Our target is a MaoC family dehydratase from Chloroflexota: MTDSFSRPSADNRCAPGSRASFSKTITEADVATLAGVTGDFNPLHVDAEYARQTRYGQRTAHPLLASGLISAVLNTRLPGPGVICLSQQIEYLGPIFIGDTITAVVEVTAWQSEKHLITLKTTCNNQDARQVITGQAVMMFLKEVMA

Our starting design is a minibinder of 64 residues: GYKFSSNAEVKDEDNALEVLEEGRRALDRFYEKNKDDPDGVTIYRFLKAEWEGNLAALRADLAS

Computed backbone of the complex, before any changes:
């Protein structure tokens, strides 16, 4: 078990200040796969020659990809399985390039135990510690997910 | 902010349905701001589909 994949203990996971993270290097294959799944073949993401001639100078990942990393942390780590997301506030602060290593971090800021509602700050930073996403999610624990 | 932002205005007193409805309104505002950008449309489509699934899950949970 590695620290980046550890689930917080059940006793601690809803406490304000609890954190979880996940890091992933963004590959060409990731972007191509997302383009195929979404139908978004914007040449900015999939055409290296086109992207070279833009102000970015290289292909960018779909912004949705970074949102997907946050979703992965929320649903598999903190709060983890057995939740749904009721709302998200997201601000995309900058581009993500193929080859960037993105670290998604979620941190509990509030827990309303009687309503089963948990609020988390959600951020993504690149390898240069530049924040590319900031935001917040409000999530709810379902009564029973498994028989 | 930079290119795209969604501003859900969730209050501490809101119940789950109220939070979910504010989430929908924030997605609708996001769409109106970003519908001329393919990246914005892609984000909206996927988050809205997720929202619809979460509504169904919330309704089932409340009925149980």
């Amino acid at each position: 078990m590695t620290d980046s994949f550890s689930r917080p203990s059940a006793d601690n996971r809803c406490a304000p200040g609890s954190r979880a993270s996940f890091s992933k290097t963004i590959t060409e294959a990731d972007v191509a796969t997302l383009a195929g799944v979404t139908g978004d073949f914007n040449p900015l993401h999939v055409d290296a020659e086109y992207a070279r001639q833009t102000r970015y100078g290289q292909r960018t990942a779909h912004p949705l990809l970074a949102s997907g990393l946050i979703s992965a942390v929320l649903n598999t780590r903190l709060p983890g399985p057995g939740v749904i997301c009721l709302s998200q506030q997201i601000e995309y602060l900058g581009p993500i390039f193929i080859g960037d290593t993105i670290t998604a971090v979620v941190e509990v800021t509030a827990w309303q135990s009687e309503k089963h509602l948990i609020t988390l700050k959600t951020t993504c930073n690149n390898q240069d510690a530049r924040q590319v996403i900031t935001g917040q999610a409000v999530m709810m624990f379902l009564k029973e997910v498994m028989a | 902010g930079y290119k795209f932002s969604s501003n859900a205005e969730v209050k501490d007193e809101d119940n789950a349905l109220e939070v979910l409805e504010e989430g929908r309104r924030a997605l609708d505002r996001f769409y109106e701001k970003n519908k001329d950008d393919p990246d914005g449309v892609t984000i909206y489509r996927f988050l809205k589909a997720e929202w619809e699934g979460n509504l169904a899950a919330l309704r089932a949970d409340l009925a149980s």

The site is an exposed strand edge with hydrophobic patches on either side. The binder's strand pairs with it through backbone hydrogen bonds to target Ile90 and Tyr92. Its first helix rests on target Leu86, and its second runs from target Thr38 and Leu64, past Ile84, to Leu142 and Lys143.

All the structures and outcomes we discuss are computed, not measured. Mutations are always in the binder, and target residues are identified as such.

## Mutant 1

We begin with glycine in place of Ala8, tyrosine in place of Arg45 and alanine in place of Ser64, which together are predicted to bind far worse than the start. Both Ala8 and Ser64 only graze the target, whereas Arg45 hydrogen-bonds to the backbone of target Thr38. The mutant has no reliable pose, so a lost bond or a loosened loop is only a guess.

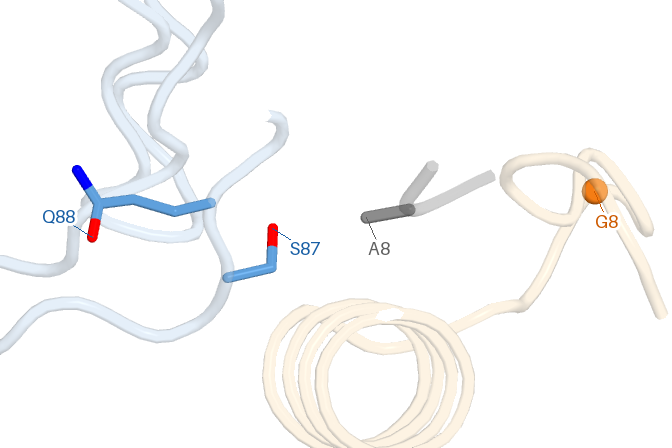
Glycine in place of Ala8, overlaid near target Ser87 and Gln88, with old in gray, new in orange and target in blue. In every panel, a dashed line is a polar contact in that particular model; the text follows the consensus of the predictions, so the two can differ.

## Mutant 2

Tyrosine in place of Glu13 greatly underperforms the start in silico. The loop glutamate merely brushes target Lys115, yet the mutant cannot be placed with confidence. Negative charge may suit this neighbourhood, but the contacts don't explain so large a drop.

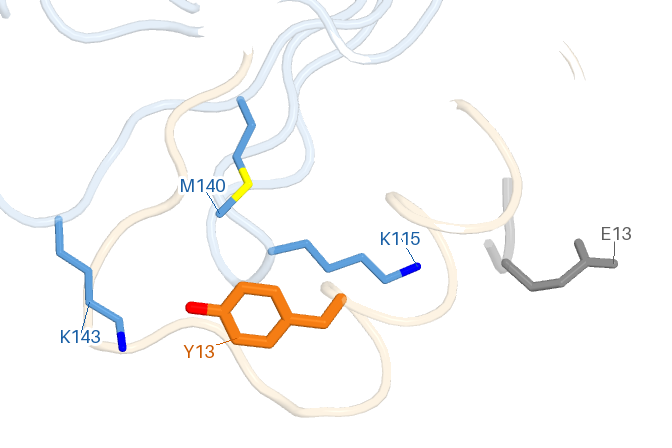
Tyrosine in place of Glu13, overlaid near target Lys115, Met140 and Lys143.

## Mutant 3

With glutamate in place of Lys33, alanine in place of Gly53 and tyrosine in place of Asp61, the design is predicted to bind better, and becomes the best design so far. Positions 33 and 53 make no lasting target contact before or after. Tyr61 gives up the aspartate's hydrogen bonds to target Lys143 but still lies against that lysine and target Leu142.

Notice that the pose shifts too. Phe4 leaves target Tyr92 to pair with target Ile90, and Ser6 now pairs with target Gln88. Lys3 gains contact with target Glu91, while Tyr2 loses target Pro95. The new ring, the shifted strand or a helix steadied by alanine could each contribute.

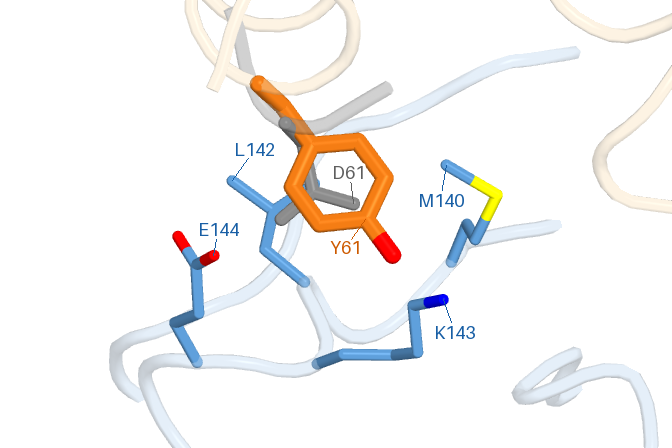
Tyrosine in place of Asp61, beside target Met140, Leu142 and Lys143.

## Mutant 4

Glutamine in place of Phe4, asparagine in place of Asp12 and valine in place of Ala16 are predicted to diminish binding sharply. The original residues pair with target Ile90, touch target Lys115, and nestle against target Leu86 and Met140, respectively. With no dependable pose afterwards, we cannot assign blame.

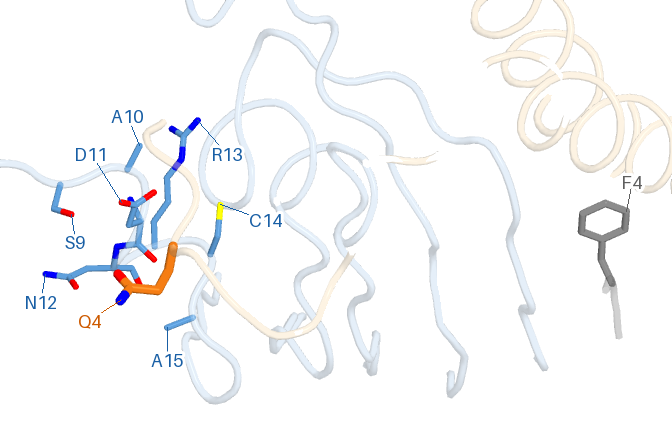
Glutamine in place of Phe4, overlaid near target Ser9 through Ala15.

## Mutant 5

Tyrosine in place of Leu55 outperforms mutant 3 in silico, and is carried forward in the new best design so far. Neither side chain holds a steady contact with the target, and binder Trp51 actually loses its packing against target Ser87 and Gln88. The contacts leave this gain unexplained.

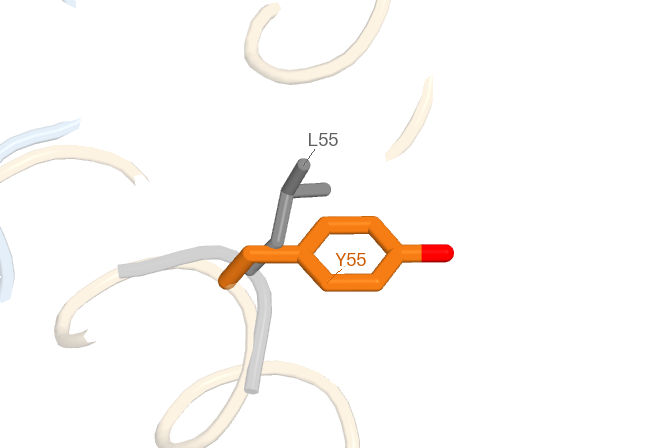
Tyrosine in place of Leu55, with no target residue close enough to draw.

## Mutant 6

Next come leucine in place of Ser5, lysine in place of Leu20 and valine in place of Leu58, and we expect a much weaker binder than mutant 5. Ser5 hardly reaches the target, but Leu20 covers target Leu86 and Leu58 covers target Ile84. No convincing pose remains, perhaps because a charge and a shorter side chain fit this greasy patch poorly.

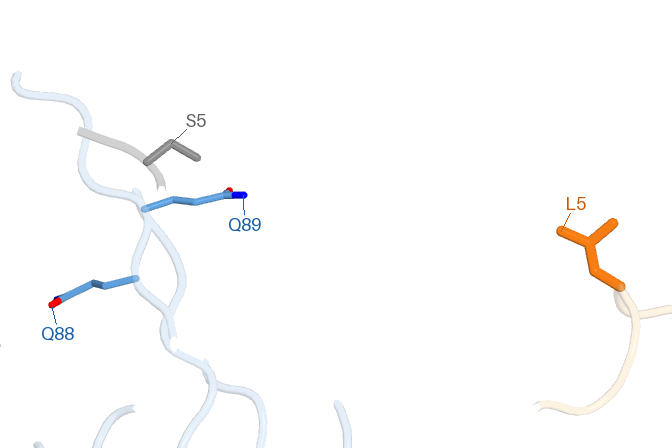
Leucine in place of Ser5, overlaid near target Gln88 and Gln89.

## Mutant 7

Arginine in place of Tyr61 is predicted to diminish binding greatly. The tyrosine lies across target Met140, Leu142 and Lys143, while the arginine mutant finds no reliable placement. Repulsion from that lysine is a plausible reason.

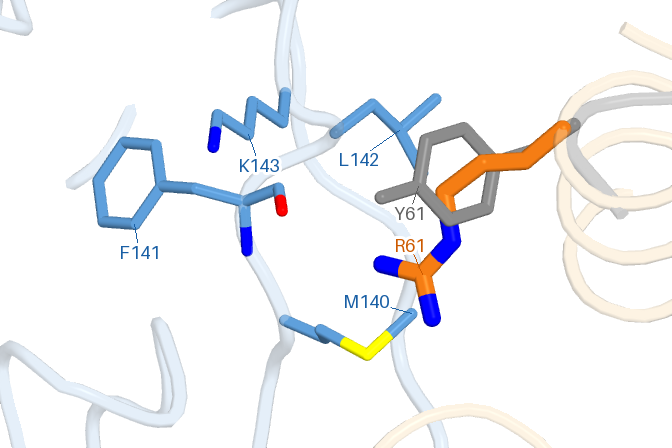
Arginine in place of Tyr61, overlaid near target Met140 through Lys143.

## Mutant 8

Valine in place of Ser6, alanine in place of Asn54 and glutamate in place of Tyr61 leave predicted binding about the same, so we keep mutant 5. Val6 preserves the backbone pairing with target Gln88, trading serine's other hydrogen bonds for packing against target Ser87. Ala54 loses the bond to target Cys85 but still touches target Ile84.

Glu61 lets go of target Met140 and Leu142, and hydrogen-bonds to the backbone of target Lys143. This suggests that arginine's trouble lies more in its charge than in the missing ring, though the accompanying mutations may compensate here.

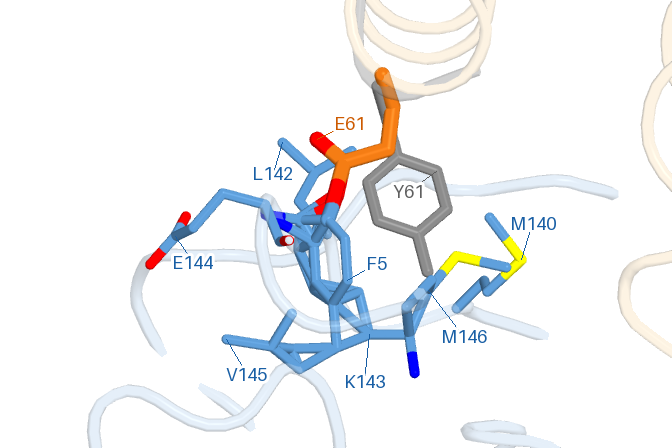
Glutamate in place of Tyr61, beside target Met140, Leu142 and Lys143.

## Mutant 9

A mutant with leucine in place of Tyr2, asparagine in place of Phe4 and histidine in place of Val10 underperforms heavily in silico. The two aromatic residues pair with target Tyr92 and Ile90, and Val10 sits among target Leu86, Leu117 and Val138. The pose becomes uncertain, possibly through lost nonpolar packing.

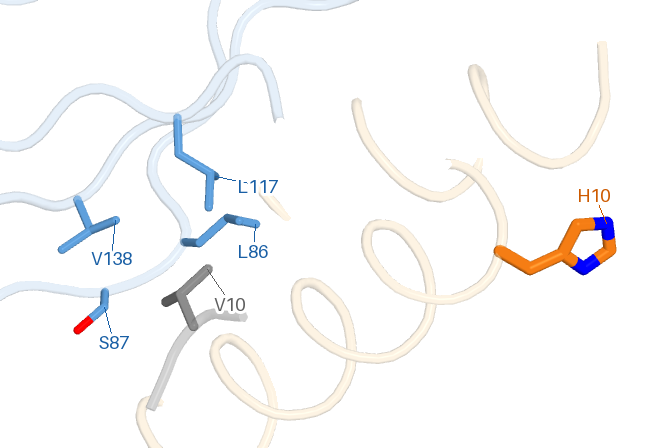
Histidine in place of Val10, overlaid near target Leu86, Leu117 and Val138.

## Mutant 10

Take alanine in place of Ser5, alanine in place of Val19 and phenylalanine in place of Leu47: this design is predicted to bind far worse. Val19 leans on target Leu86, while Ser5 and Leu47 only skim the target strand. Lost packing or crowding could be responsible, but we have no trustworthy pose to check.

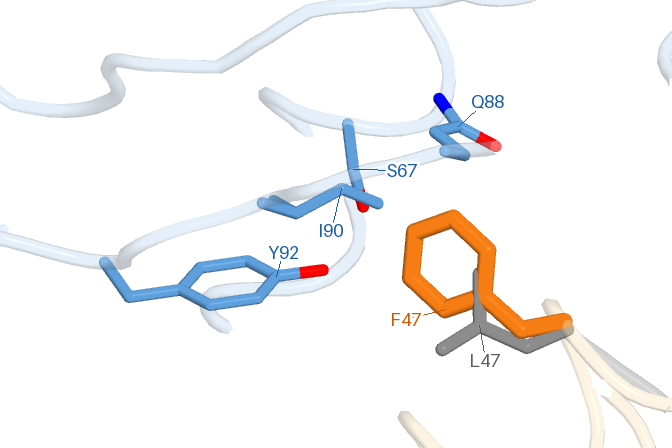
Phenylalanine in place of Leu47, overlaid near target Ser67, Ile90 and Tyr92.

## Mutant 11

Proline in place of Gly1, tryptophan in place of Glu50 and glutamate in place of Leu58 are expected to give a far weaker binder. Gly1 is peripheral, but Glu50 hydrogen-bonds to target Ser71 and Leu58 meets target Ile84. No clear pose emerges, perhaps because bulk arrives at a polar contact and charge at a hydrophobic one.

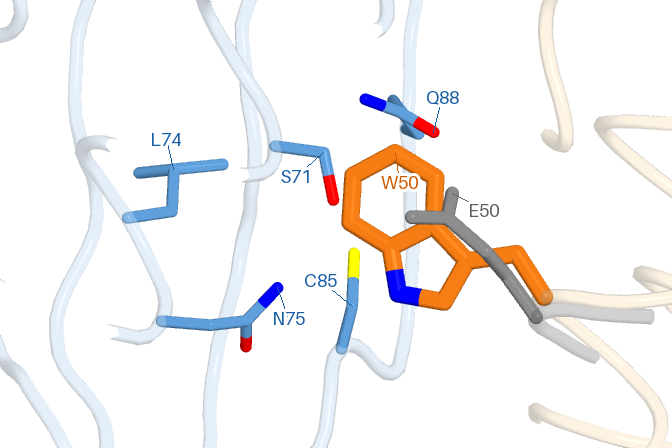
Tryptophan in place of Glu50, near target Ser71, Leu74 and Asn75.

## Mutant 12

With leucine in place of Phe4, asparagine in place of Ser5 and phenylalanine in place of Tyr61, the design greatly underperforms in silico. Leu4 still pairs with target Ile90 and packs against it, and Asn5 meets target Gln89. Phe61 keeps target Leu142 but loses target Met140 and Lys143. That may matter, but contacts also appear elsewhere, and the size of the drop is hard to explain.

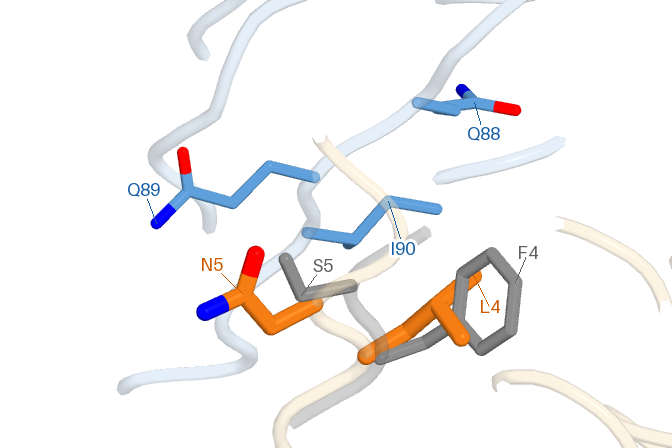
Leucine in place of Phe4 and asparagine in place of Ser5, along target Gln88 through Ile90.

## Mutant 13

Valine in place of Leu20 roughly matches the best design so far in silico, and is not kept. Both side chains touch target Leu86, so a smaller hydrophobic residue seems sufficient. Elsewhere, binder Glu13 gains a salt bridge to target Lys143, while binder Ser6 loses some hydrogen bonding.

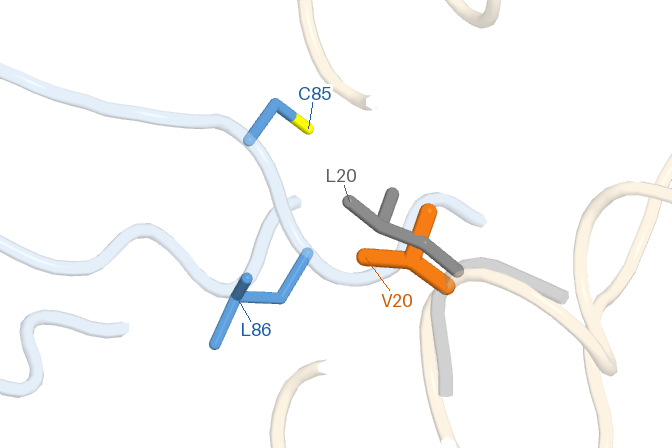
Valine in place of Leu20, beside target Cys85 and Leu86.

## Mutant 14

Glutamate in place of Asp12, phenylalanine in place of Ile43 and arginine in place of Glu50 are predicted to diminish binding severely. Glu12 stays by target Lys115, Phe43 touches target Leu64 as well as target Tyr92, and position 50 switches its hydrogen bond from target Ser71 to Gln88. Meanwhile, binder Val10 loses target Leu86 and Leu117, which may outweigh the new contacts.

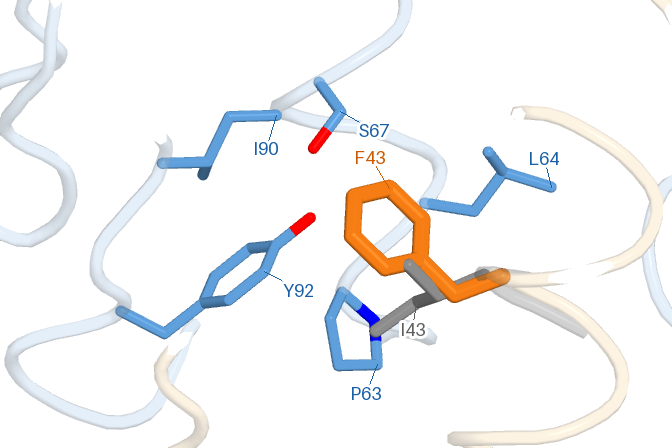
Phenylalanine in place of Ile43, near target Pro63, Leu64 and Tyr92.

## Mutant 15

From glutamate in place of Lys11, tyrosine in place of Val19 and proline in place of Glu50, we expect a much weaker binder. The original residues contact target Lys115, Leu86 and Ser71, respectively, and the mutant has no settled pose. Proline may disrupt the second helix, and tyrosine may crowd the leucine.

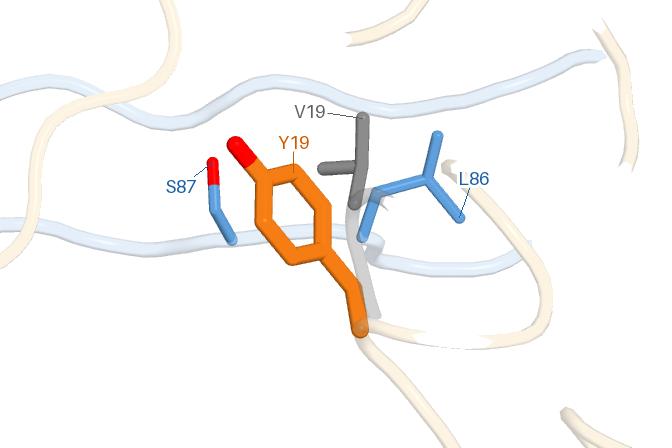
Tyrosine in place of Val19, beside target Leu86 and Ser87.

## Mutant 16

Leucine in place of Val19, phenylalanine in place of Leu58 and glutamine in place of Tyr61 underperform by a wide margin in silico. These positions cover target Leu86, Ile84 and Met140 beforehand, but their new contacts are uncertain. Shape may matter here as much as hydrophobicity.

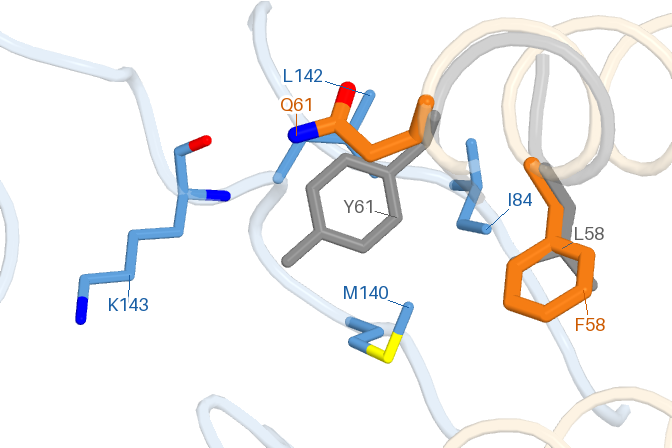
Glutamine in place of Tyr61 and phenylalanine in place of Leu58, overlaid near target Ile84, Met140 and Leu142.

## Mutant 17

With proline in place of Phe4, asparagine in place of Asp39 and alanine in place of Phe46, the design is predicted to bind far worse. No reliable pose shows whether asparagine keeps the hydrogen bond to target His45 while easing repulsion from target Asp40. Proline lacks an amide hydrogen and may spoil pairing with target Ile90, while alanine probably uncovers target Leu64.

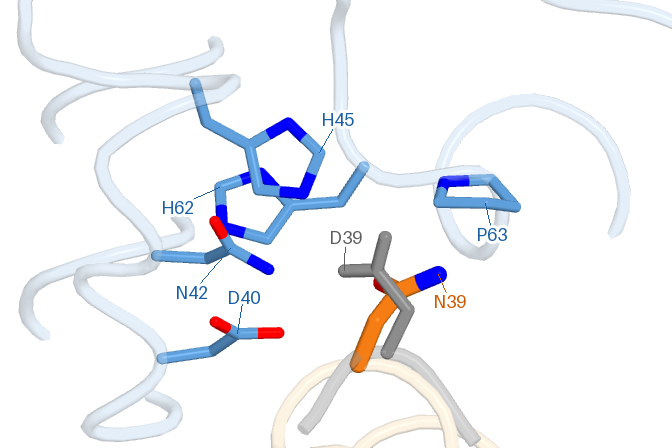
Asparagine in place of Asp39, overlaid near target Asp40, His45 and Pro63.

## What the predictions favor

The overall best is mutant 5, which carries Glu33, Ala53, Tyr55 and Tyr61 and is predicted to bind far better than the start, with a confidently modelled interface.

Here is its sequence: GYKFSSNAEVKDEDNALEVLEEGRRALDRFYEENKDDPDGVTIYRFLKAEWEANYAALRAYLAS

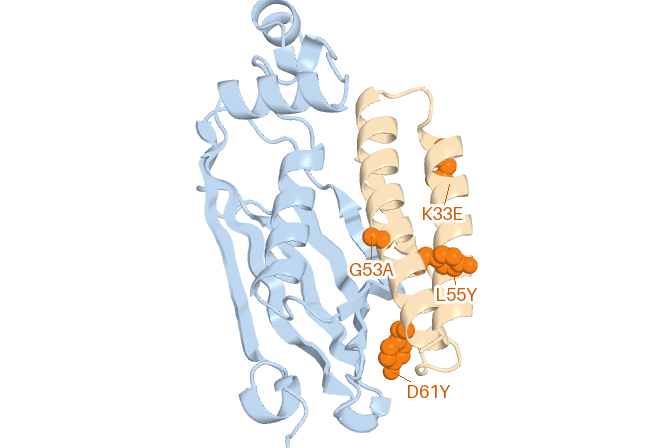
The whole complex, with the target pale blue, the binder pale orange and side chains changed from the start as orange spheres.

The predictions favor a strand whose positions 2, 4 and 6 pair with target Tyr92, Ile90 and Gln88. Beside it, they favor aliphatic side chains at binder positions 10, 19 and 20 around target Leu86, and at 58 against target Ile84.

Along the second helix, the favored design keeps hydrophobic Ile43 and Phe46 on target Tyr92 and Leu64, and hydrogen bonds from Asp39, Thr42, Arg45 and Glu50. Tyrosine suits position 61, though glutamate is tolerated in one combination, and tyrosine at 55 is predicted to boost binding without steady contact.

The clearest things to avoid are arginine at 61 and tyrosine at 13, each tested alone. More tentatively, the combined mutations argue against proline in the strand or second helix, and against charge or extra bulk facing target Ile84 and Leu86.